Student: A phenylalanine on one of the target's helices sits in the site, alongside a stretch of strand. The target is a YchJ-like middle NTF2-like domain-containing protein from Parachlamydia.

Its sequence is: MAIFCPCDTGKLYEDCCQNLHNGAFPENALALMRSRYSAYALQLAAYIIRTTHLKNPHYDQDHRRWTREILCFCQNTIFHKLEILDFIDGEDEAYVTFDAHLIQDKQPLDLIEKSHFEKVNRQWLYRDACHITHS

The starting minibinder is: QIEVYSIIRVRSARRARALLIVLAEHGIEAEYRKDGEGHNIFLASPFMDVFVRIQEDLRAELARQ

In silico complex, binder last:
Amino acid sequence: MAIFCPCDTGKLYEDCCQNLHNGAFPENALALMRSRYSAYALQLAAYIIRTTHLKNPHYDQDHRRWTREILCFCQNTIFHKLEILDFIDGEDEAYVTFDAHLIQDKQPLDLIEKSHFEKVNRQWLYRDACHITHS
Amino acid sequence: QIEVYSIIRVRSARRARALLIVLAEHGIEAEYRKDGEGHNIFLASPFMDVFVRIQEDLRAELARQ
């Protein structure tokens, strides 16, 4: 049965993130970021791990433990909506600022974060989050 | 004013309090601000990766309240 992609593009999963989850490389960091969001929603822990840069401060060499933590998070979270607030593209580095609308225990939880991405050997990887300004 | 890496918005004081307690247990500096119905937590640290890691602690804290 066809489903809308959880990354909130309005496209069907098979026309949006499915190919990326099956091994295709995202065209840019925004596509990677959206594909990671839909991967969380679909409990694809391996995708989260393999798209995380080895130098990410929270990279866990114990992939079994990391997988269990990711799945626990996914199973307790509804990924309701994703808003892209800004996208700063680049050849080898890029930044995506987003507002993720999550639900845990039937309660809304919104997260705004600026994610930093690096391209390594033609593959975009999630590097870390970075400072944002608010007022 | 702290350097902000993430902003979290929850809809109840109970959930905000639980999150602040758990963040503090993990050594993460945070500032709380209520704005209408929103309970906003401003973190001086990246949150998404931490959030994945603290799920069990957060559920336990909410159960205690």
């Amino acid at each position: 049965m066809a489903i809308f992609c959880p990354c909130d593009t309005g496209k069907l999963y098979e026309d949006c993130c499915q190919n990326l989850h099956n091994g295709a490389f995202p065209e840019n960091a925004l596509a990677l970021m959206r594909s990671r969001y839909s991967a969380y929603a679909l409990q694809l822990a391996a995708y989260i791990i393999r798209t995380t840069h080895l130098k990410n401060p929270h990279y866990d060499q114990d992939h079994r433990r990391w997988t269990r933590e990711i799945l626990c998070f996914c199973q307790n979270t509804i990924f309701h909506k994703l808003e892209i607030l800004d996208f700063i593209d680049g050849e080898d580095e890029a930044y995506v600022t987003f507002d993720a609308h999550l639900i845990q225990d039937k309660q809304p939880l919104d997260l705004i974060e600026k994610s930093h991405f690096e391209k390594v050997n033609r593959q975009w990887l999630y590097r870390d989050a970075c400072h944002i300004t608010h007022s | 004013q702290i350097e902000v890496y993430s902003i979290i918005r929850v809809r109840s004081a109970r959930r905000a309090r639980a999150l602040l307690i758990v963040l503090a247990e993990h050594g993460i500096e945070a500032e709380y601000r209520k704005d209408g119905e929103g309970h906003n937590i401003f973190l001086a640290s990246p949150f998404m990766d931490v959030f994945v890691r603290i799920q069990e602690d957060l559920r336990a804290e909410l159960a205690r309240q």

How do they meet?

Tutor: That phenylalanine, target F73, lies against the binder's second helix, while the binder's first strand pairs with the backbone of target D110 and I112. All the structures and effects here are predictions from a model, untested by experiment.

Student: Binder Y5 rests on target C130 and H131, and binder F51 on target F73, Q104 and L109. What does Y5K/F51M do?

Tutor: It is predicted to be helpful, so this mutant becomes the incumbent, the design that further edits build on. K5 forms a salt bridge with target D128 and touches A129 and C130, while M51 keeps only target F73. The charge pair or the slimmer helix residue could be responsible.

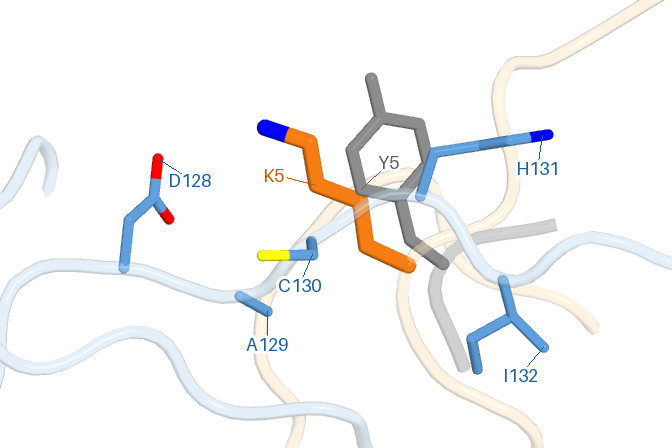
Y5K beside target D128, A129, C130 and H131, with the old side chain gray, the new one orange and target residues blue. Here and below, any dashes link polar atoms that lie close in one sampled model; the text goes by what most predictions agree on, which may be fewer bonds.

Student: What about R11W/S12T/R15N? R11 touches target P108, S12 hydrogen-bonds to target Q107, and R15 bonds to target Q104 and pairs with D105.

Tutor: Predicted binding is weaker. W11 still meets target P108, but T12 and N15 only graze target Q107. Asparagine is short and uncharged, so losing the arginine's polar contacts may contribute.

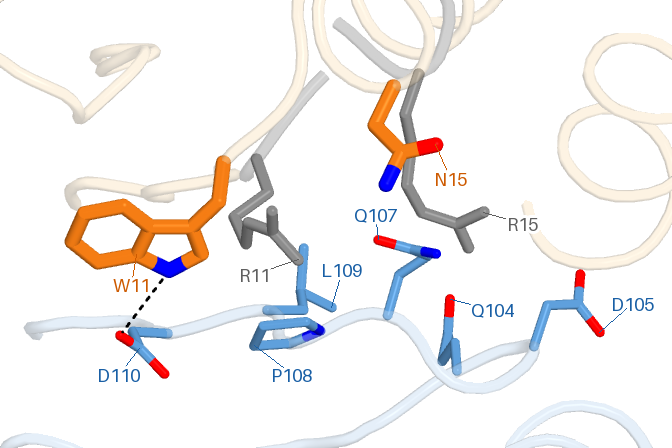
R11W and R15N near target Q104, D105, Q107 and P108.

Student: In E3L/L58S, the loop glutamate starts against target H131, and the helix leucine hardly reaches target Q104.

Tutor: Predicted affinity falls sharply, and the mutant cannot be placed reliably on the target. Perhaps serine undermines the binder's own helix, but there are no dependable contacts to judge from.

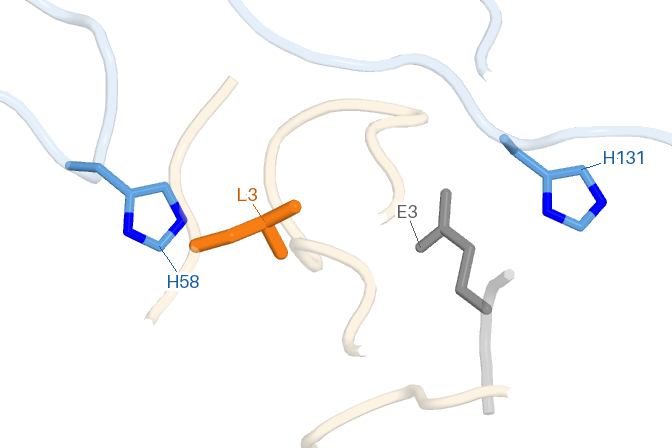
E3L laid onto the incumbent's pose, with target H58 and H131.

Student: And I7M/I8K/V50N? I7 pairs with the backbone of target I112 and touches I132. I8 skims target L109 and D110, and V50 skims target H58.

Tutor: This is predicted to be very harmful. M7 keeps the pairing and leans on target I112, K8 meets target L109, and N50 stays marginal. Those contacts explain little; replacing two hydrophobic residues with polar ones may disturb the binder's own packing.

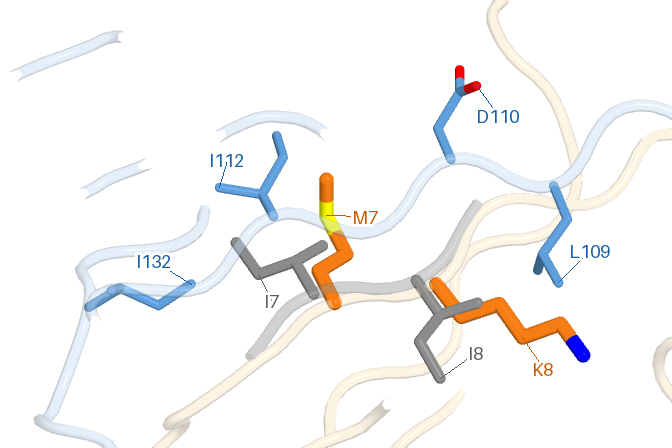
I7M and I8K with target L109, D110, I112 and I132.

Student: How does R9L/P46G/Q55W fare? R9 pairs with the backbone of target D110, and P46 touches target H58 and A129. Q55 lies on target C72, F73 and N76 and bonds to Q104.

Tutor: It is predicted to be neutral, and the incumbent stays. L9 retains the backbone bond, G46 loses most contact, and W55 covers the same patch without the hydrogen bond. Its broad ring may make up the difference.

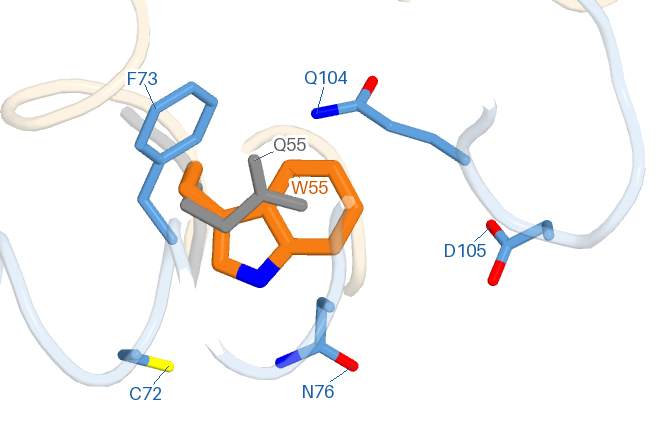
Q55W against target C72, F73, N76 and Q104.

Student: R15H/V50H replaces the arginine that engages target Q104 and D105, and the valine just within reach of target H58.

Tutor: Predicted affinity falls. H15 settles on target Q107 and L109, H50 remains peripheral, and binder K5 loses its bridge to target D128. Histidine, mostly uncharged, is probably a poor partner for target D105, though either edit could carry the cost.

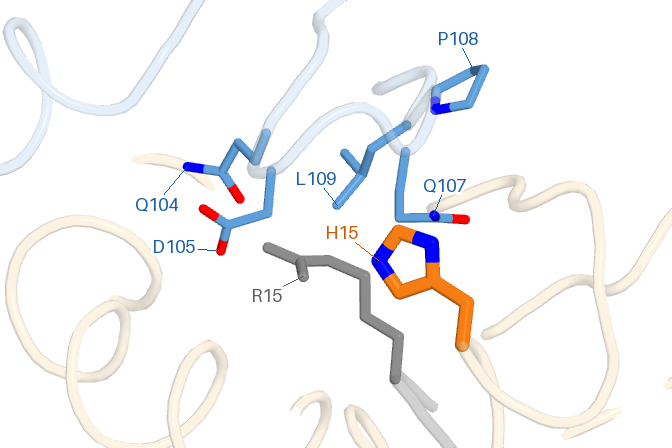
R15H among target Q104, D105, Q107 and L109.

Student: R15P/M51V changes that same arginine, along with the methionine on target F73. What happens?

Tutor: Predicted binding is stronger, making this the incumbent. P15 touches target Q107, V51 stays on target F73, and binder K5 trades its salt bridge for a bond to the backbone of target A129. Compact valine may suit position 51 well enough to outweigh losing the arginine, but neither edit is isolated.

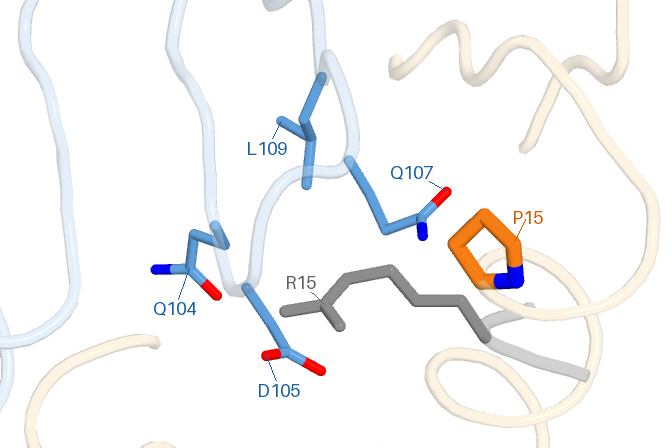
R15P near target Q104, D105 and Q107.

Student: Consider I2L/V4H/V50G. I2 has no lasting target contact, V4 pairs with the backbone of target I132 and touches H134, and V50 now rests on target H58.

Tutor: The combination is predicted to be deleterious. L2 stays free, H4 keeps only the pairing, and G50 leaves the target. Glycine may loosen the helix. Asparagine, histidine and glycine at 50 all accompany setbacks, suggesting that valine has a structural role.

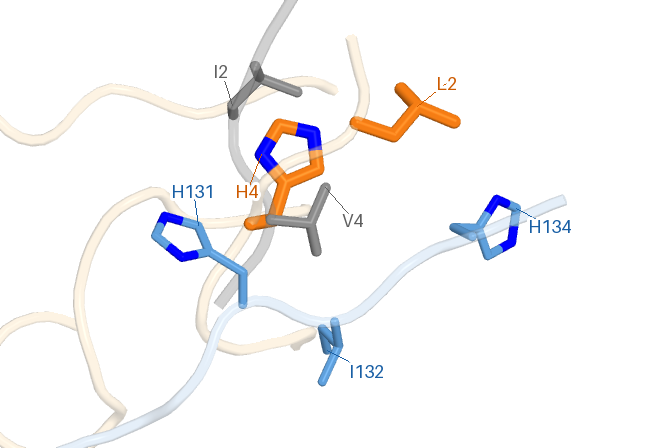
V4H and I2L with target H131, I132 and H134.

Student: What of P15R/F47A/D49Q? P15 touches target Q107. F47 lies on target L109 and L111, with a backbone bond to E113. D49 touches target H58 and bonds to Y126.

Tutor: Predicted affinity rises, and these edits are carried forward. R15 regains target Q104 and D105, A47 keeps target L111 and E113, and Q49 bonds to target N56 while touching H58 and Y126. Binder I8 and V51 now reach target L111, and binder K5 pairs with the backbone of target K114. Removing the ring may allow closer seating, though the restored salt bridge could matter too.

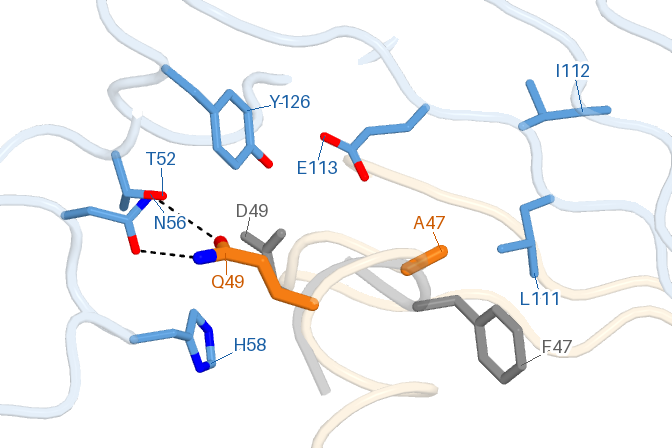
D49Q and F47A with target N56, H58, L111, E113 and Y126.

Student: K5R/Q49G alters that lysine, which also touches target A129 and C130, and the glutamine bonded to target N56.

Tutor: It is predicted to be harmless, but is not kept. R5 bonds to the backbone of target A129 instead of K114, and G49 scarcely reaches target H58. The glutamine's contacts seem dispensable, perhaps offset by a new bond from binder S45 to target H58.

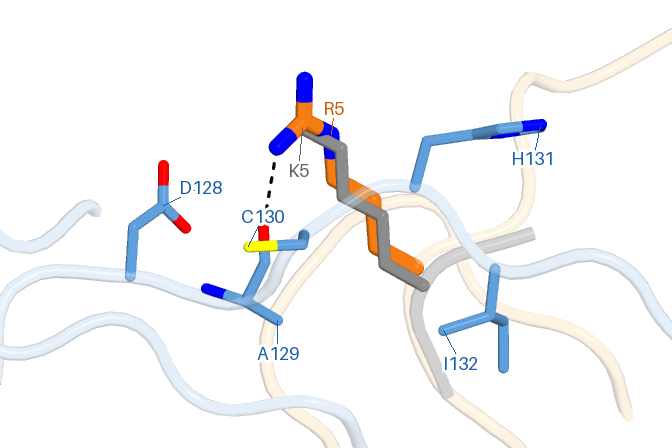
K5R beside target D128, A129 and C130.

Student: And S6V/I7F, where S6 touches target E113 and I7 pairs with target I112?

Tutor: Predicted binding weakens. Both contacts persist and F7 leans on target I112, but binder K5 and M48 lose backbone bonds to target K114 and E113, respectively. The bulkier strand may sit less well.

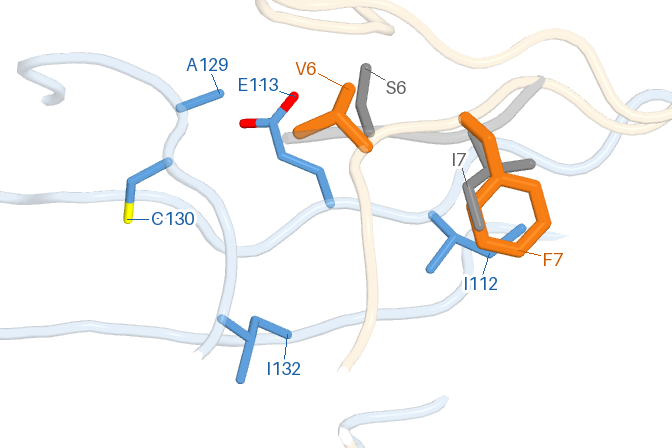
I7F and S6V with target I112, E113 and I132.

Student: In V4T/M48H, V4 has backbone bonds to target H131 and I132. M48 nestles against target Y40, F73 and L111, its backbone bonded to E113.

Tutor: Predicted affinity is about level, so the incumbent stands. The backbone bonds survive. H48 gives up target F73 and L111, but touches Y40 and Y126 and hydrogen-bonds to R36 and E113. Polar contacts apparently can replace greasy ones in this mixed pocket.

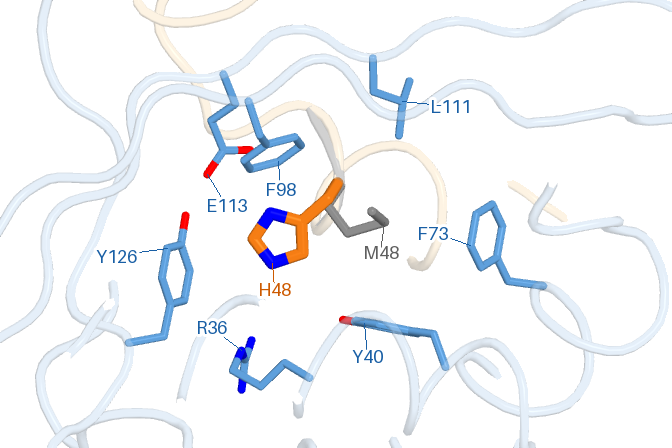
M48H among target R36, Y40, F73, E113 and Y126.

Student: How about Q49S/V52F? Q49 reaches target N56, H58 and Y126, and V52 sits among target Y40, E69, I70 and F73.

Tutor: That mutant is predicted to be harmful. S49 retains only target H58, and F52 loses target E69. Since even glycine is tolerated at 49, crowding by the ring at 52 is the likelier cause.

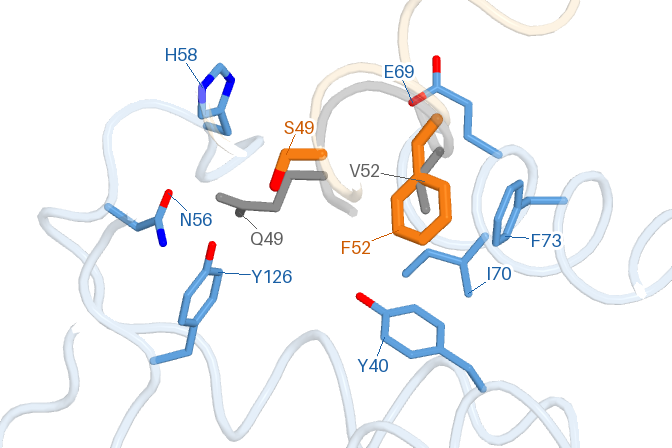
V52F and Q49S with target Y40, H58, E69, I70 and F73.

Student: I7M/V52F/E56I changes that valine, the isoleucine paired with target I112, and a glutamate that bridges to target R68 and touches C72.

Tutor: Predicted affinity drops. M7 stays paired, F52 exchanges target Y40 for W66, and I56 merely brushes target C72. This again fits limited room at 52, although the lost salt bridge may add to the cost.

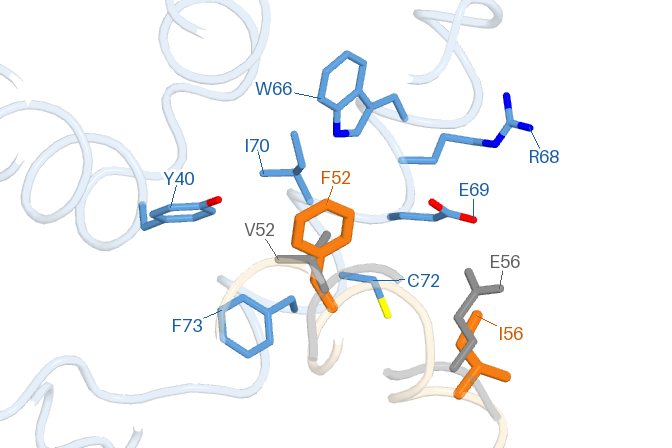
V52F and E56I near target W66, R68, C72 and F73.

Student: What does P46G/Q49M/R59P do? P46 touches target H58 and A129, Q49 bonds to target N56, and R59 bonds to target N76.

Tutor: It is predicted to be neutral. G46 keeps faint contacts, P59 has none that last, and M49 lies against target H58, W66 and Y126. Methionine's fit among those rings may balance the losses.

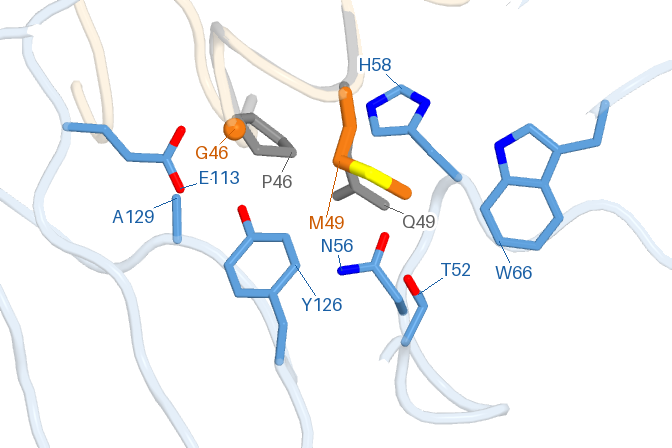
Q49M and P46G with target H58, W66, Y126 and A129.

Student: And Q49M/R59E, starting from those same bonds to target N56 and N76?

Tutor: Predicted binding is essentially unchanged. M49 touches target N56, H58, W66 and Y126, while E59 meets target N76 without bonding. Tolerance of a charge reversal suggests that position 59 contributes little.

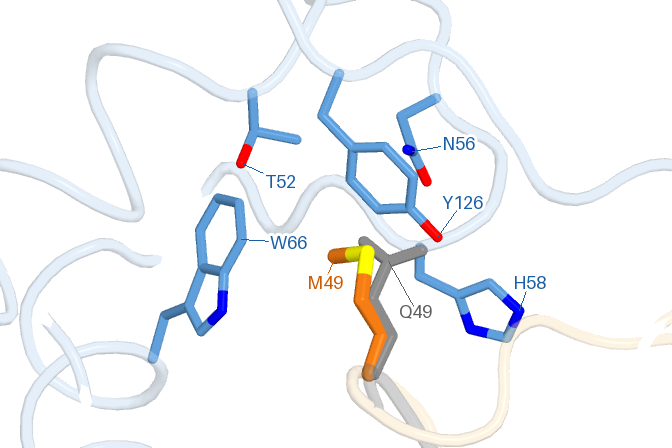
Q49M among target N56, H58, W66 and Y126.

Student: I7W/R59A replaces the isoleucine paired with target I112 and the arginine on target N76.

Tutor: This is predicted to be harmless, leaving the incumbent in place. W7 keeps the pairing and spreads over target I112 and I132, while A59 loses contact. Bulk alone therefore seems unlikely to explain the setbacks involving position 7.

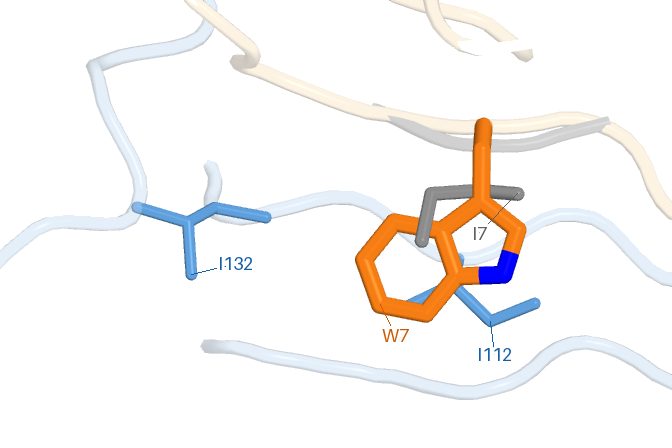
I7W beside target I112 and I132.

Student: What about R11V/P46R/V52M? R11 touches target P108, P46 target H58 and A129, and V52 target Y40, E69, I70 and F73.

Tutor: Predicted binding is far weaker. V11 keeps its contact, but M52 loses target E69 and I70. R46 bonds to target Y40 and Y126 and bridges to E113, yet approaches the positive R36. Binder K5 and A47 lose backbone bonds, and binder R15 its salt bridge. Repulsion and crowding may be shifting the whole interface.

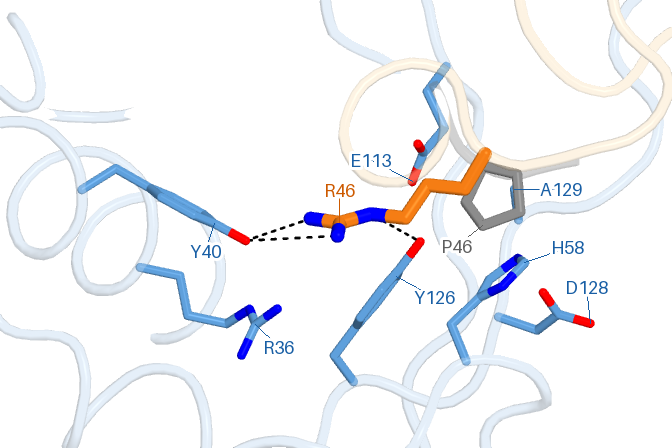
P46R among target R36, Y40, E113 and Y126.

Student: Which design comes out best overall?

Tutor: The incumbent carrying Y5K/F47A/D49Q/F51V, with predicted binding far stronger than the start's.

Its sequence is: QIEVKSIIRVRSARRARALLIVLAEHGIEAEYRKDGEGHNIFLASPAMQVVVRIQEDLRAELARQ

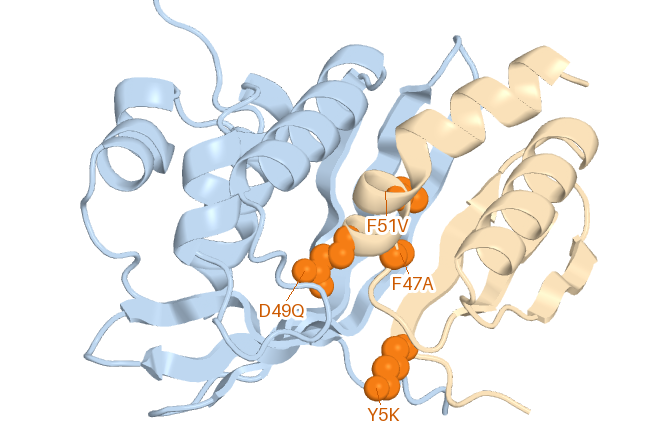
The final complex, with the target pale blue, the binder pale orange and side chains that differ from the start as orange spheres.

Student: So what does this target want from a binder?

Tutor: The predictions favor backbone pairing from binder positions 4, 5, 7 and 9 to target I132, K114, I112 and D110. Beside that, they favor a helix with compact hydrophobic residues at 47, 51 and 52 over target L111 and F73, and methionine or histidine at 48 against target Y40. Arginine at 15 suits target Q104 and D105, though it is not essential, and binder positions 49 and 59 are permissive.

They disfavor larger residues at binder position 52, arginine at 46 near target R36, and replacing the binder's hydrophobic I8, V50 or L58 with polar residues. Because the edits come in groups, each of these preferences remains an inference.